# Swapping side chains in a minibinder against ADP-ribose pyrophosphatase

The target is ADP-ribose pyrophosphatase from Bacillota.

Target sequence: MDLKEKKLTSTSIYKGKIIDVYKDTVLLPNGKTSTRELIRHCKASCILAFLDNGKVLMERQYRYPYDEVIYEFPAGKVDKGEDPIDAAKRELEEETGYLAKQIECIGLMYPSCAYTDEIIYLYVAHDLVKTKQHLDENENVEVLEMSLQEVFQLIQKNQLKDAKSLCALQFYFTKTNQIKI

Starting binder: RARMTKKELKRELLRRLAKTMPKEIIKALAGDDDDDMTDDDYATFADLVEFAFPGQLSAEDQEYAELLRRR

Predicted starting complex, target first:
Amino acid sequence: MDLKEKKLTSTSIYKGKIIDVYKDTVLLPNGKTSTRELIRHCKASCILAFLDNGKVLMERQYRYPYDEVIYEFPAGKVDKGEDPIDAAKRELEEETGYLAKQIECIGLMYPSCAYTDEIIYLYVAHDLVKTKQHLDENENVEVLEMSLQEVFQLIQKNQLKDAKSLCALQFYFTKTNQIKI
Amino acid sequence: RARMTKKELKRELLRRLAKTMPKEIIKALAGDDDDDMTDDDYATFADLVEFAFPGQLSAEDQEYAELLRRR
């Protein structure tokens, strides 16, 4: 069964600083028409970064849509013309003051596939070198060094709610534990 | 094993896992030292090990994890 939908019309509703919102009409596989509300968003990178002592870099950041300070691994937007791996290195350094000398993609995820085309690339980083933090003037981030046991305790208490951080952790364990046939 | 302290059980489980699992993960799971870990901390460690290696622990490794969970 071909599940693909066909775009019939597309209407720009809002062009914002970080998102573009569209309302499309589509032809469904069953021959009926429907609407799709979608948000176009740039790519992002998220980094599970290990210090030499085995702790990971964690951040606390206020997320306006939830009116909540949350835990999340370092992450940021991929600039136009920038590769996601370069964005990962840059954002990690800018937000935490650590430069990763070893960094590897462990996958990607769709944070909200029903209405945005955002893709978040997931990285694991090692061999961190302390440099200098360079937050934007309007960014406020608290950087923490946490053991995996402390991170797991956050998960057990439902205090690590950020999807990309949970995905990065799960992908890291799954990928490093895969048995090749 | 039943006569081992929780600290000894954690060390032995990590030593056994280090034979087959990547050393970077074992280092991260070991964390800092064993000083001042409570019974609840050792139980959390056992749960973390099973979270990290789902379905991959031997029967013997699972016995160590179970002993770490007992109060």
């Amino acid at each position: 069964m071909d599940l693909k939908e066909k775009k019939l019309t597309s209407t720009s509703i809002y062009k914002g600083k970080i998102i573009d919102v569209y309302k499309d009409t589509v032809l469904l596989p069953n021959g009926k028409t429907s609407t799709r509300e979608l948000i176009r968003h740039c790519k992002a990178s998220c980094i599970l970064a290990f210090l030499d002592n085995g702790k990971v870099l964690m951040e606390r950041q206020y997320r306006y849509p939830y009116d909540e300070v949350i835990y999340e691994f370092p992450a940021g937007k991929v600039d136009k013309g920038e590769d996601p791996i370069d964005a990962a290195k840059r954002e990690l350094e800018e937000e935490t003051g650590y430069l990763a000398k070893q960094i590897e993609c462990i996958g990607l995820m769709y944070p909200s596939c029903a209405y945005t085309d955002e893709i978040i690339y997931l990285y694991v980083a090692h061999d961190l070198v302390k440099t200098k933090q360079h937050l934007d003037e309007n960014e406020n981030v608290e950087v923490l060094e946490m053991s995996l046991q402390e991170v797991f305790q956050l998960i057990q208490k439902n205090q690590l709610k950020d999807a990309k951080s949970l995905c990065a952790l799960q992908f890291y364990f799954t990928k490093t534990n895969q048995i090749k046939i | 094993r039943a006569r081992m302290t929780k600290k000894e059980l954690k060390r032995e489980l990590l030593r056994r896992l280090a034979k087959t699992m990547p050393k970077e993960i074992i280092k991260a799971l070991a964390g800092d030292d064993d000083d001042d870990m409570t019974d609840d901390d050792y139980a959390t460690f056992a749960d973390l090990v099973e979270f990290a290696f789902p379905g991959q622990l031997s029967a013997e490794d699972q016995e160590y994890a179970e002993l770490l969970r007992r109060r």

All structures and binding effects described here are computed predictions, not laboratory measurements.

## L48T

The first mutant replaces L48, in binder helix 3, with threonine. The starting design, which serves as the baseline, has no reliable placement on the target, so the leucine's partners are unknown. The swap is predicted to be harmful and is dropped. The mutant cannot be placed either, leaving no contacts to explain this, though threonine is less hydrophobic than leucine and generally less suited to helices.

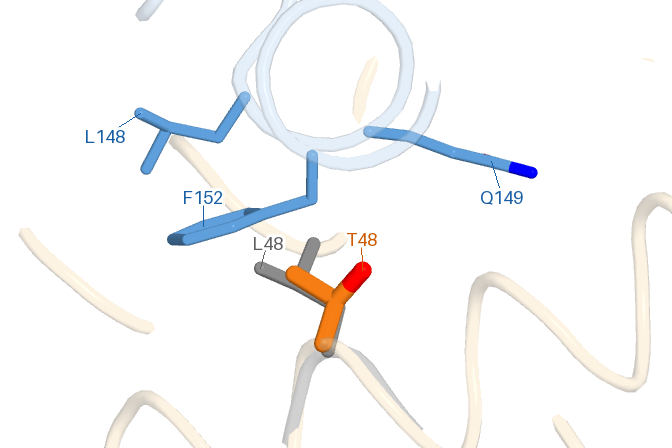
L48T, with the old side chain in gray, the new one in orange, and target residues L148, Q149 and F152 in blue. Dashes in these pictures mark polar contacts in a single prediction; some don't hold up in repeat predictions, and the text doesn't count them.

## Q56G

Glycine takes the place of Q56, a binder loop residue with no assignable contacts. The prediction is a harmful change, so glutamine stays. The binding mode remains unresolved; removing the side chain may loosen the loop or cost a polar interaction.

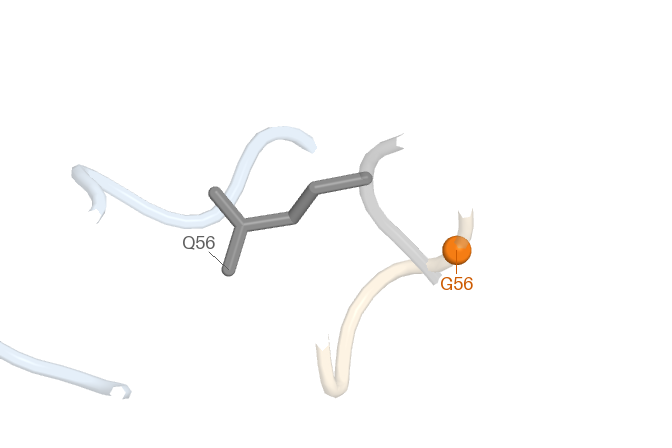
Q56G, with the old binder laid onto the new pose and no target residue near enough to draw.

## L29S

L29 in binder helix 2, whose partners are likewise uncertain, becomes serine. This swap is predicted to be harmful and is discarded. No dependable complex emerges, but a small polar group plausibly offers less surface for hydrophobic packing.

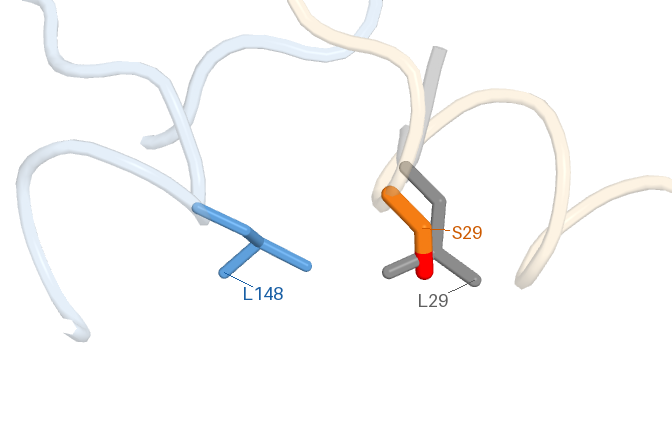
L29S beside target L148.

## E24Q and D32E

This mutant neutralizes E24 in binder helix 2 and lengthens the acidic loop residue D32, neither of which has established contacts. Together the swaps are predicted to be harmless but bring no clear gain, so the baseline stands. Q24 rests against target H126, and E32 forms a salt bridge with target K55. An attractive charge pair evidently does not guarantee a better design, although the two swaps could be offsetting each other.

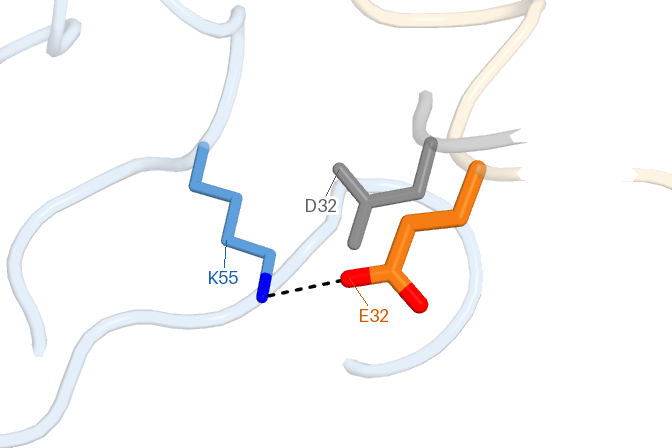
D32E beside target K55.

## A28N

Asparagine replaces A28 in binder helix 2, where the alanine has no defined partner. The swap is predicted to be helpful, and this mutant becomes the baseline. The binder now has a credible placement, with N28 lying against target F50 and hydrogen bonding to target H126 and Y172. An amide can engage the polar groups on those two rings as a methyl group cannot, which probably helps locate the helix.

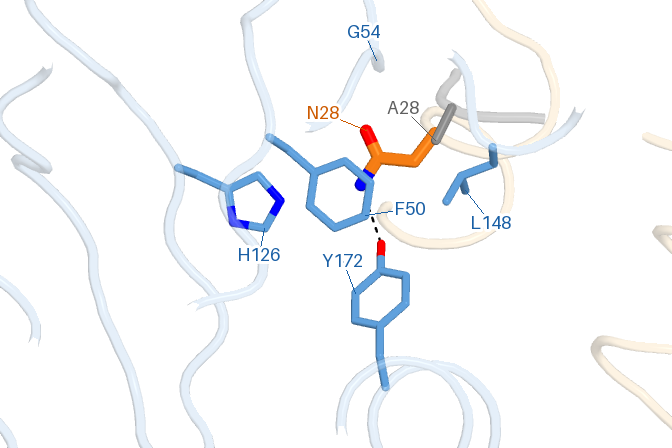
A28N among target F50, G54, H126, L148 and Y172.

## P22A

Binder loop residue P22, which makes no consistent contact with the target, becomes alanine. The predicted effect is very harmful, and proline is retained. The mutant no longer settles into a reliable position. Direct contacts do not account for this; the proline ring may restrain the backbone in a shape that presents helix 2 to the target.

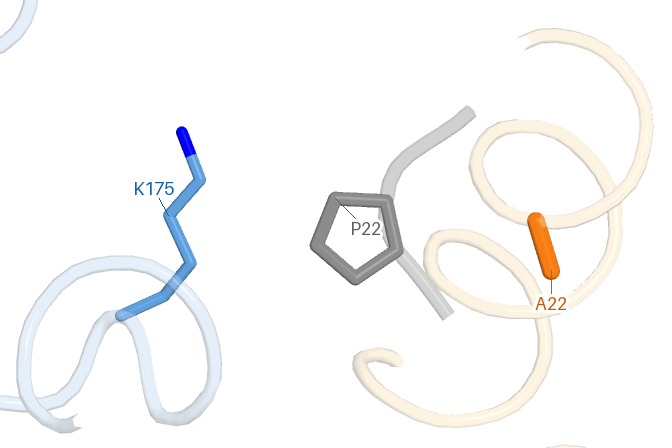
P22A near target K175, with the mutant laid onto the baseline's pose.

## P22Q and I25F

Here P22 becomes glutamine while I25, in binder helix 2, becomes phenylalanine. The proline has no regular partner, whereas the isoleucine sits against target Y172, F173 and K175. The pair is predicted to be very harmful and is rejected. No trustworthy arrangement remains from which to read contacts. A rigid ring could crowd the site, but losing proline may be enough by itself, as P22A suggests.

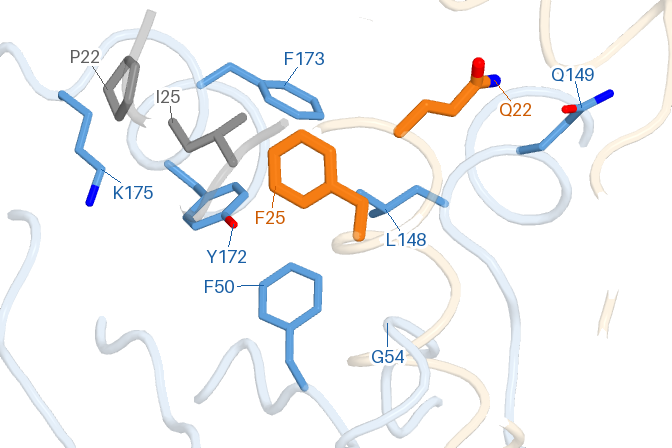
I25F and P22Q laid onto the baseline's pose, with target F50, G54, L148, Q149, Y172, F173 and K175.

## I25M and D32P

Methionine replaces binder I25, the neighbor of target Y172, F173 and K175, and proline replaces binder D32, which leans on target N53. The combination is predicted to be very helpful, and both swaps join N28 in the baseline.

M25 keeps the aromatic partners and meets target T176 instead of K175, while P32 lies against target K55. Elsewhere, binder K27 gains a hydrogen bond to the backbone of target D52, and binder L29 reaches target L148. Flexible methionine may mold itself to the rings while proline steadies the loop, but neither swap can be credited alone.

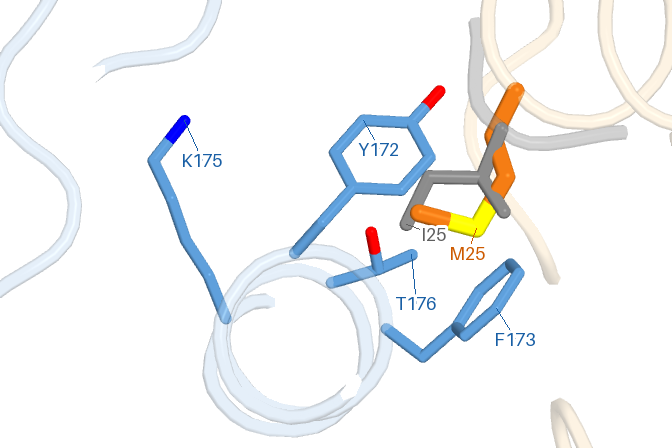
I25M with target Y172, F173, K175 and T176.

## L48T alongside M25, N28 and P32

Threonine again replaces binder L48, which in this baseline nestles against target L148, Q149 and F152. The swap is predicted to be very harmful, so leucine remains.

T48 has the same partners, but its surroundings shift. Target Q149 trades a hydrogen bond with the backbone of binder D41 for one with that of binder L29, and also meets binder F45. Binder T44 loses target F152, and binder F51 loses target F173. The shorter, more polar side chain seems to seat helix 3 less well on this largely hydrophobic surface.

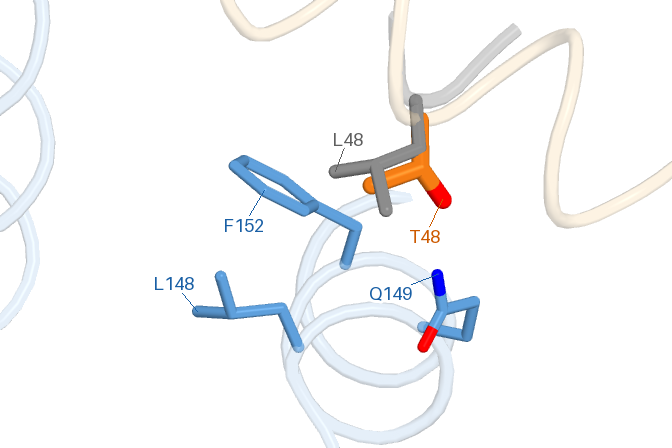
L48T with target L148, Q149 and F152.

## Q56T

Binder Q56, now touching target N177 and hydrogen bonding to it, is changed to threonine. A very harmful effect is predicted, and the baseline is kept. T56 finds no lasting partner. Farther away, binder E24 loses its hydrogen bond to target H126, and binder L29 parts from target L148 and F173. Since glycine also fares poorly here, glutamine's reach may be what matters.

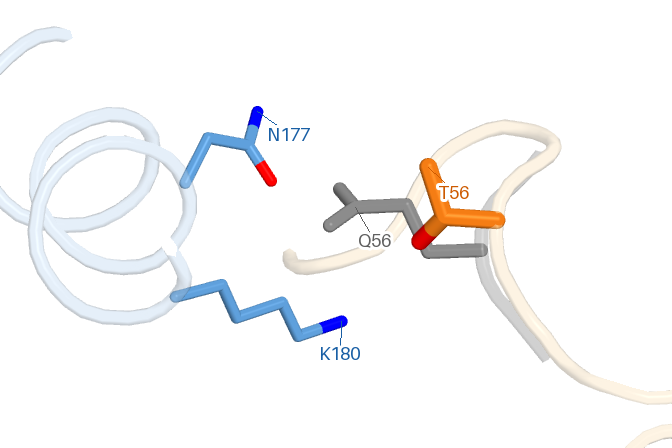
Q56T near target N177 and K180.

## E24D and P32A

This mutant shortens binder E24, which hydrogen bonds to target H126 and Y172, to aspartate, and turns binder P32, the neighbor of target K55, into alanine. The swaps are predicted to be very harmful together, and neither is adopted. D24 only grazes H126 and Y172, and A32 just brushes target N53. The shorter acid probably struggles to span the gap, and the loop may lose rigidity, but the two effects cannot be separated.

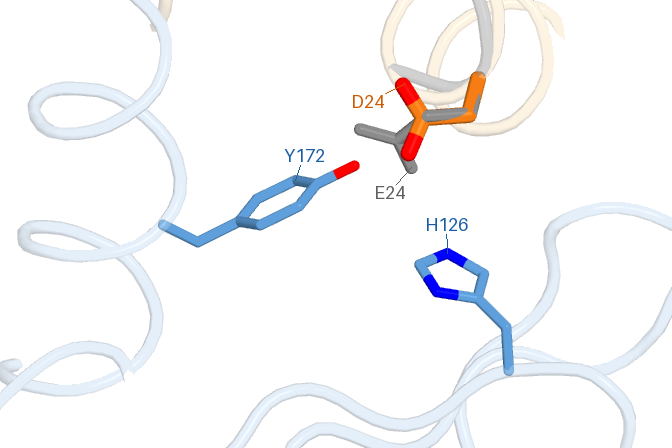
E24D with target H126 and Y172.

## M25Q and L29G

In binder helix 2, M25 becomes glutamine and L29 becomes glycine. The methionine contacts target Y172, F173 and T176, and the leucine contacts target L148 and F173. Predicted to be very harmful, the pair is set aside. The binder can no longer be placed with confidence. Both swaps strip hydrophobic surface from the helix, a likely cause, and glycine may also destabilize it.

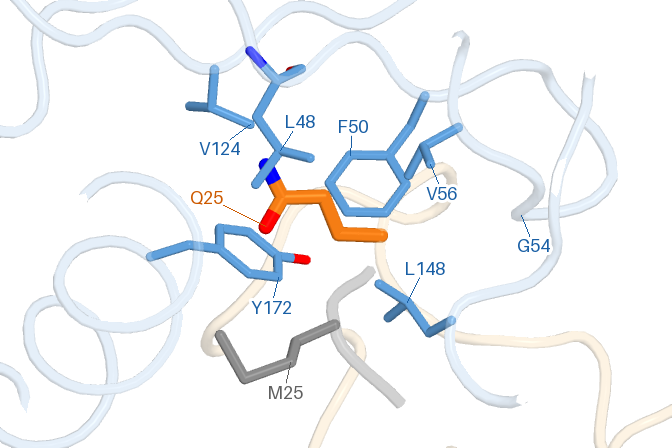
M25Q laid onto the baseline's pose, with the target's own L48, F50, G54, V56, V124, L148 and Y172.

## K27E

The charge is reversed at binder K27, a helix 2 residue that hydrogen bonds to the backbone of target D52. This is predicted to be harmful, and lysine stays. E27 has no persistent target contact. Unlike lysine, a carboxylate cannot donate a hydrogen bond, and it may also be repelled by the acidic side chain of D52.

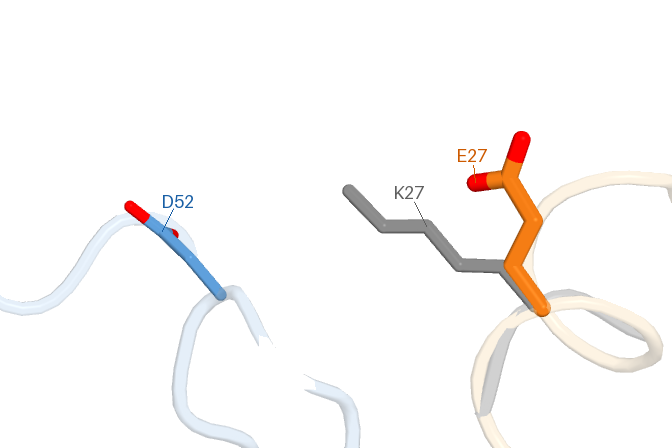
K27E beside target D52.

## M21K

Lysine replaces M21, a binder loop residue in only glancing contact with target N177. The change is predicted to be helpful and enters the baseline. K21 touches N177 just as lightly, and binder L29 loses its contact with target L148, so the contacts do not explain the gain. A charged side chain may simply suit a position at the rim of the interface.

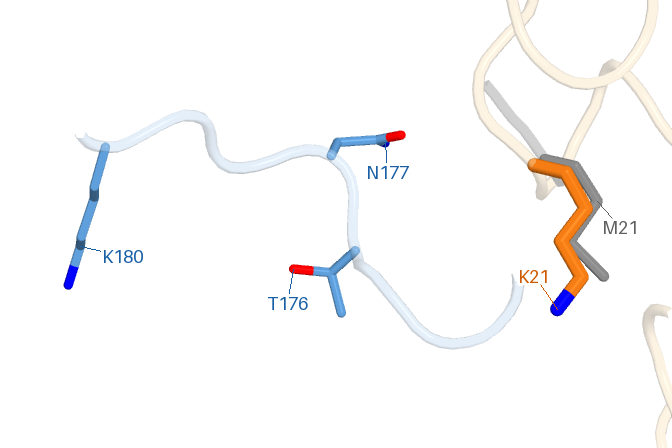
M21K near target T176, N177 and K180.

## L48Y

Binder L48, still set against target L148, Q149 and F152, becomes tyrosine. The swap is predicted to be very harmful, leaving the baseline unchanged. Y48 keeps those partners and adds target F173, but binder F51 loses its own contact with F173. Threonine breaks that same contact, which suggests that leucine's size and shape let the neighboring residues pack well.

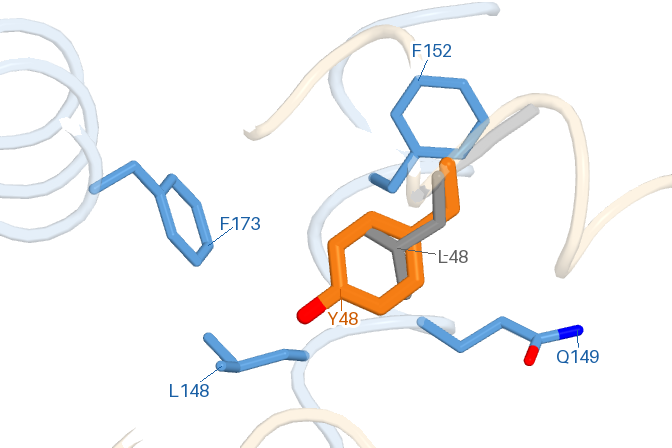
L48Y with target L148, Q149, F152 and F173.

## M21K, I25M, A28N and D32P together

The best design carries these four swaps. It is predicted to be far better than the start, and its interface is modelled with confidence.

Final binder: RARMTKKELKRELLRRLAKTKPKEMIKNLAGPDDDDMTDDDYATFADLVEFAFPGQLSAEDQEYAELLRRR

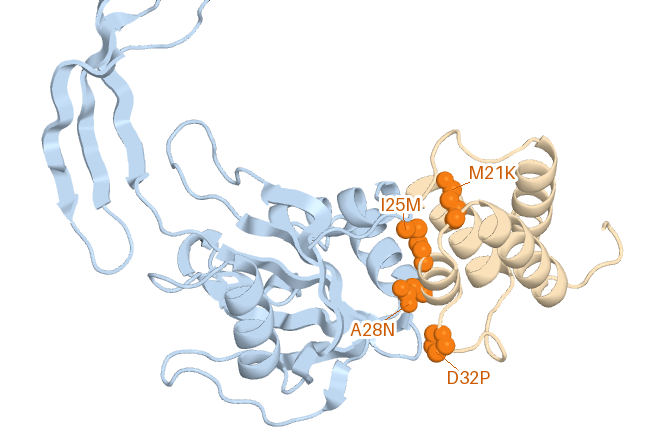
The whole final complex, with the target in pale blue, the binder in pale orange and side chains that differ from the start as orange spheres.

## What this target wants from a binder

The predictions favor two binder helices covering the hydrophobic surface around target L148, F152, Y172 and F173. Helix 2 supplies nonpolar M25 and L29. Helix 3 supplies L48, F51 and A52, supported by T44 and D47. At position 48, leucine is preferred to both smaller threonine and bulkier tyrosine.

Around this patch, the favored polar groups are those that reach their partners. The clearest is the amide of binder N28, bonded to target H126 and Y172, followed by binder K27 at the backbone of target D52. Proline at binder position 22, lysine at 21 and glutamine at 56 are also favored, although the latter two are not among the final design's firm contacts. The preferences for binder E24, M25 and P32 are less certain, resting on paired swaps.

The predictions argue against removing the binder's loop prolines, placing serine or glycine at 29, putting an acid at 27, or shortening the side chains at 24 and 56. They also caution against gaining a contact at the expense of a neighbor's packing.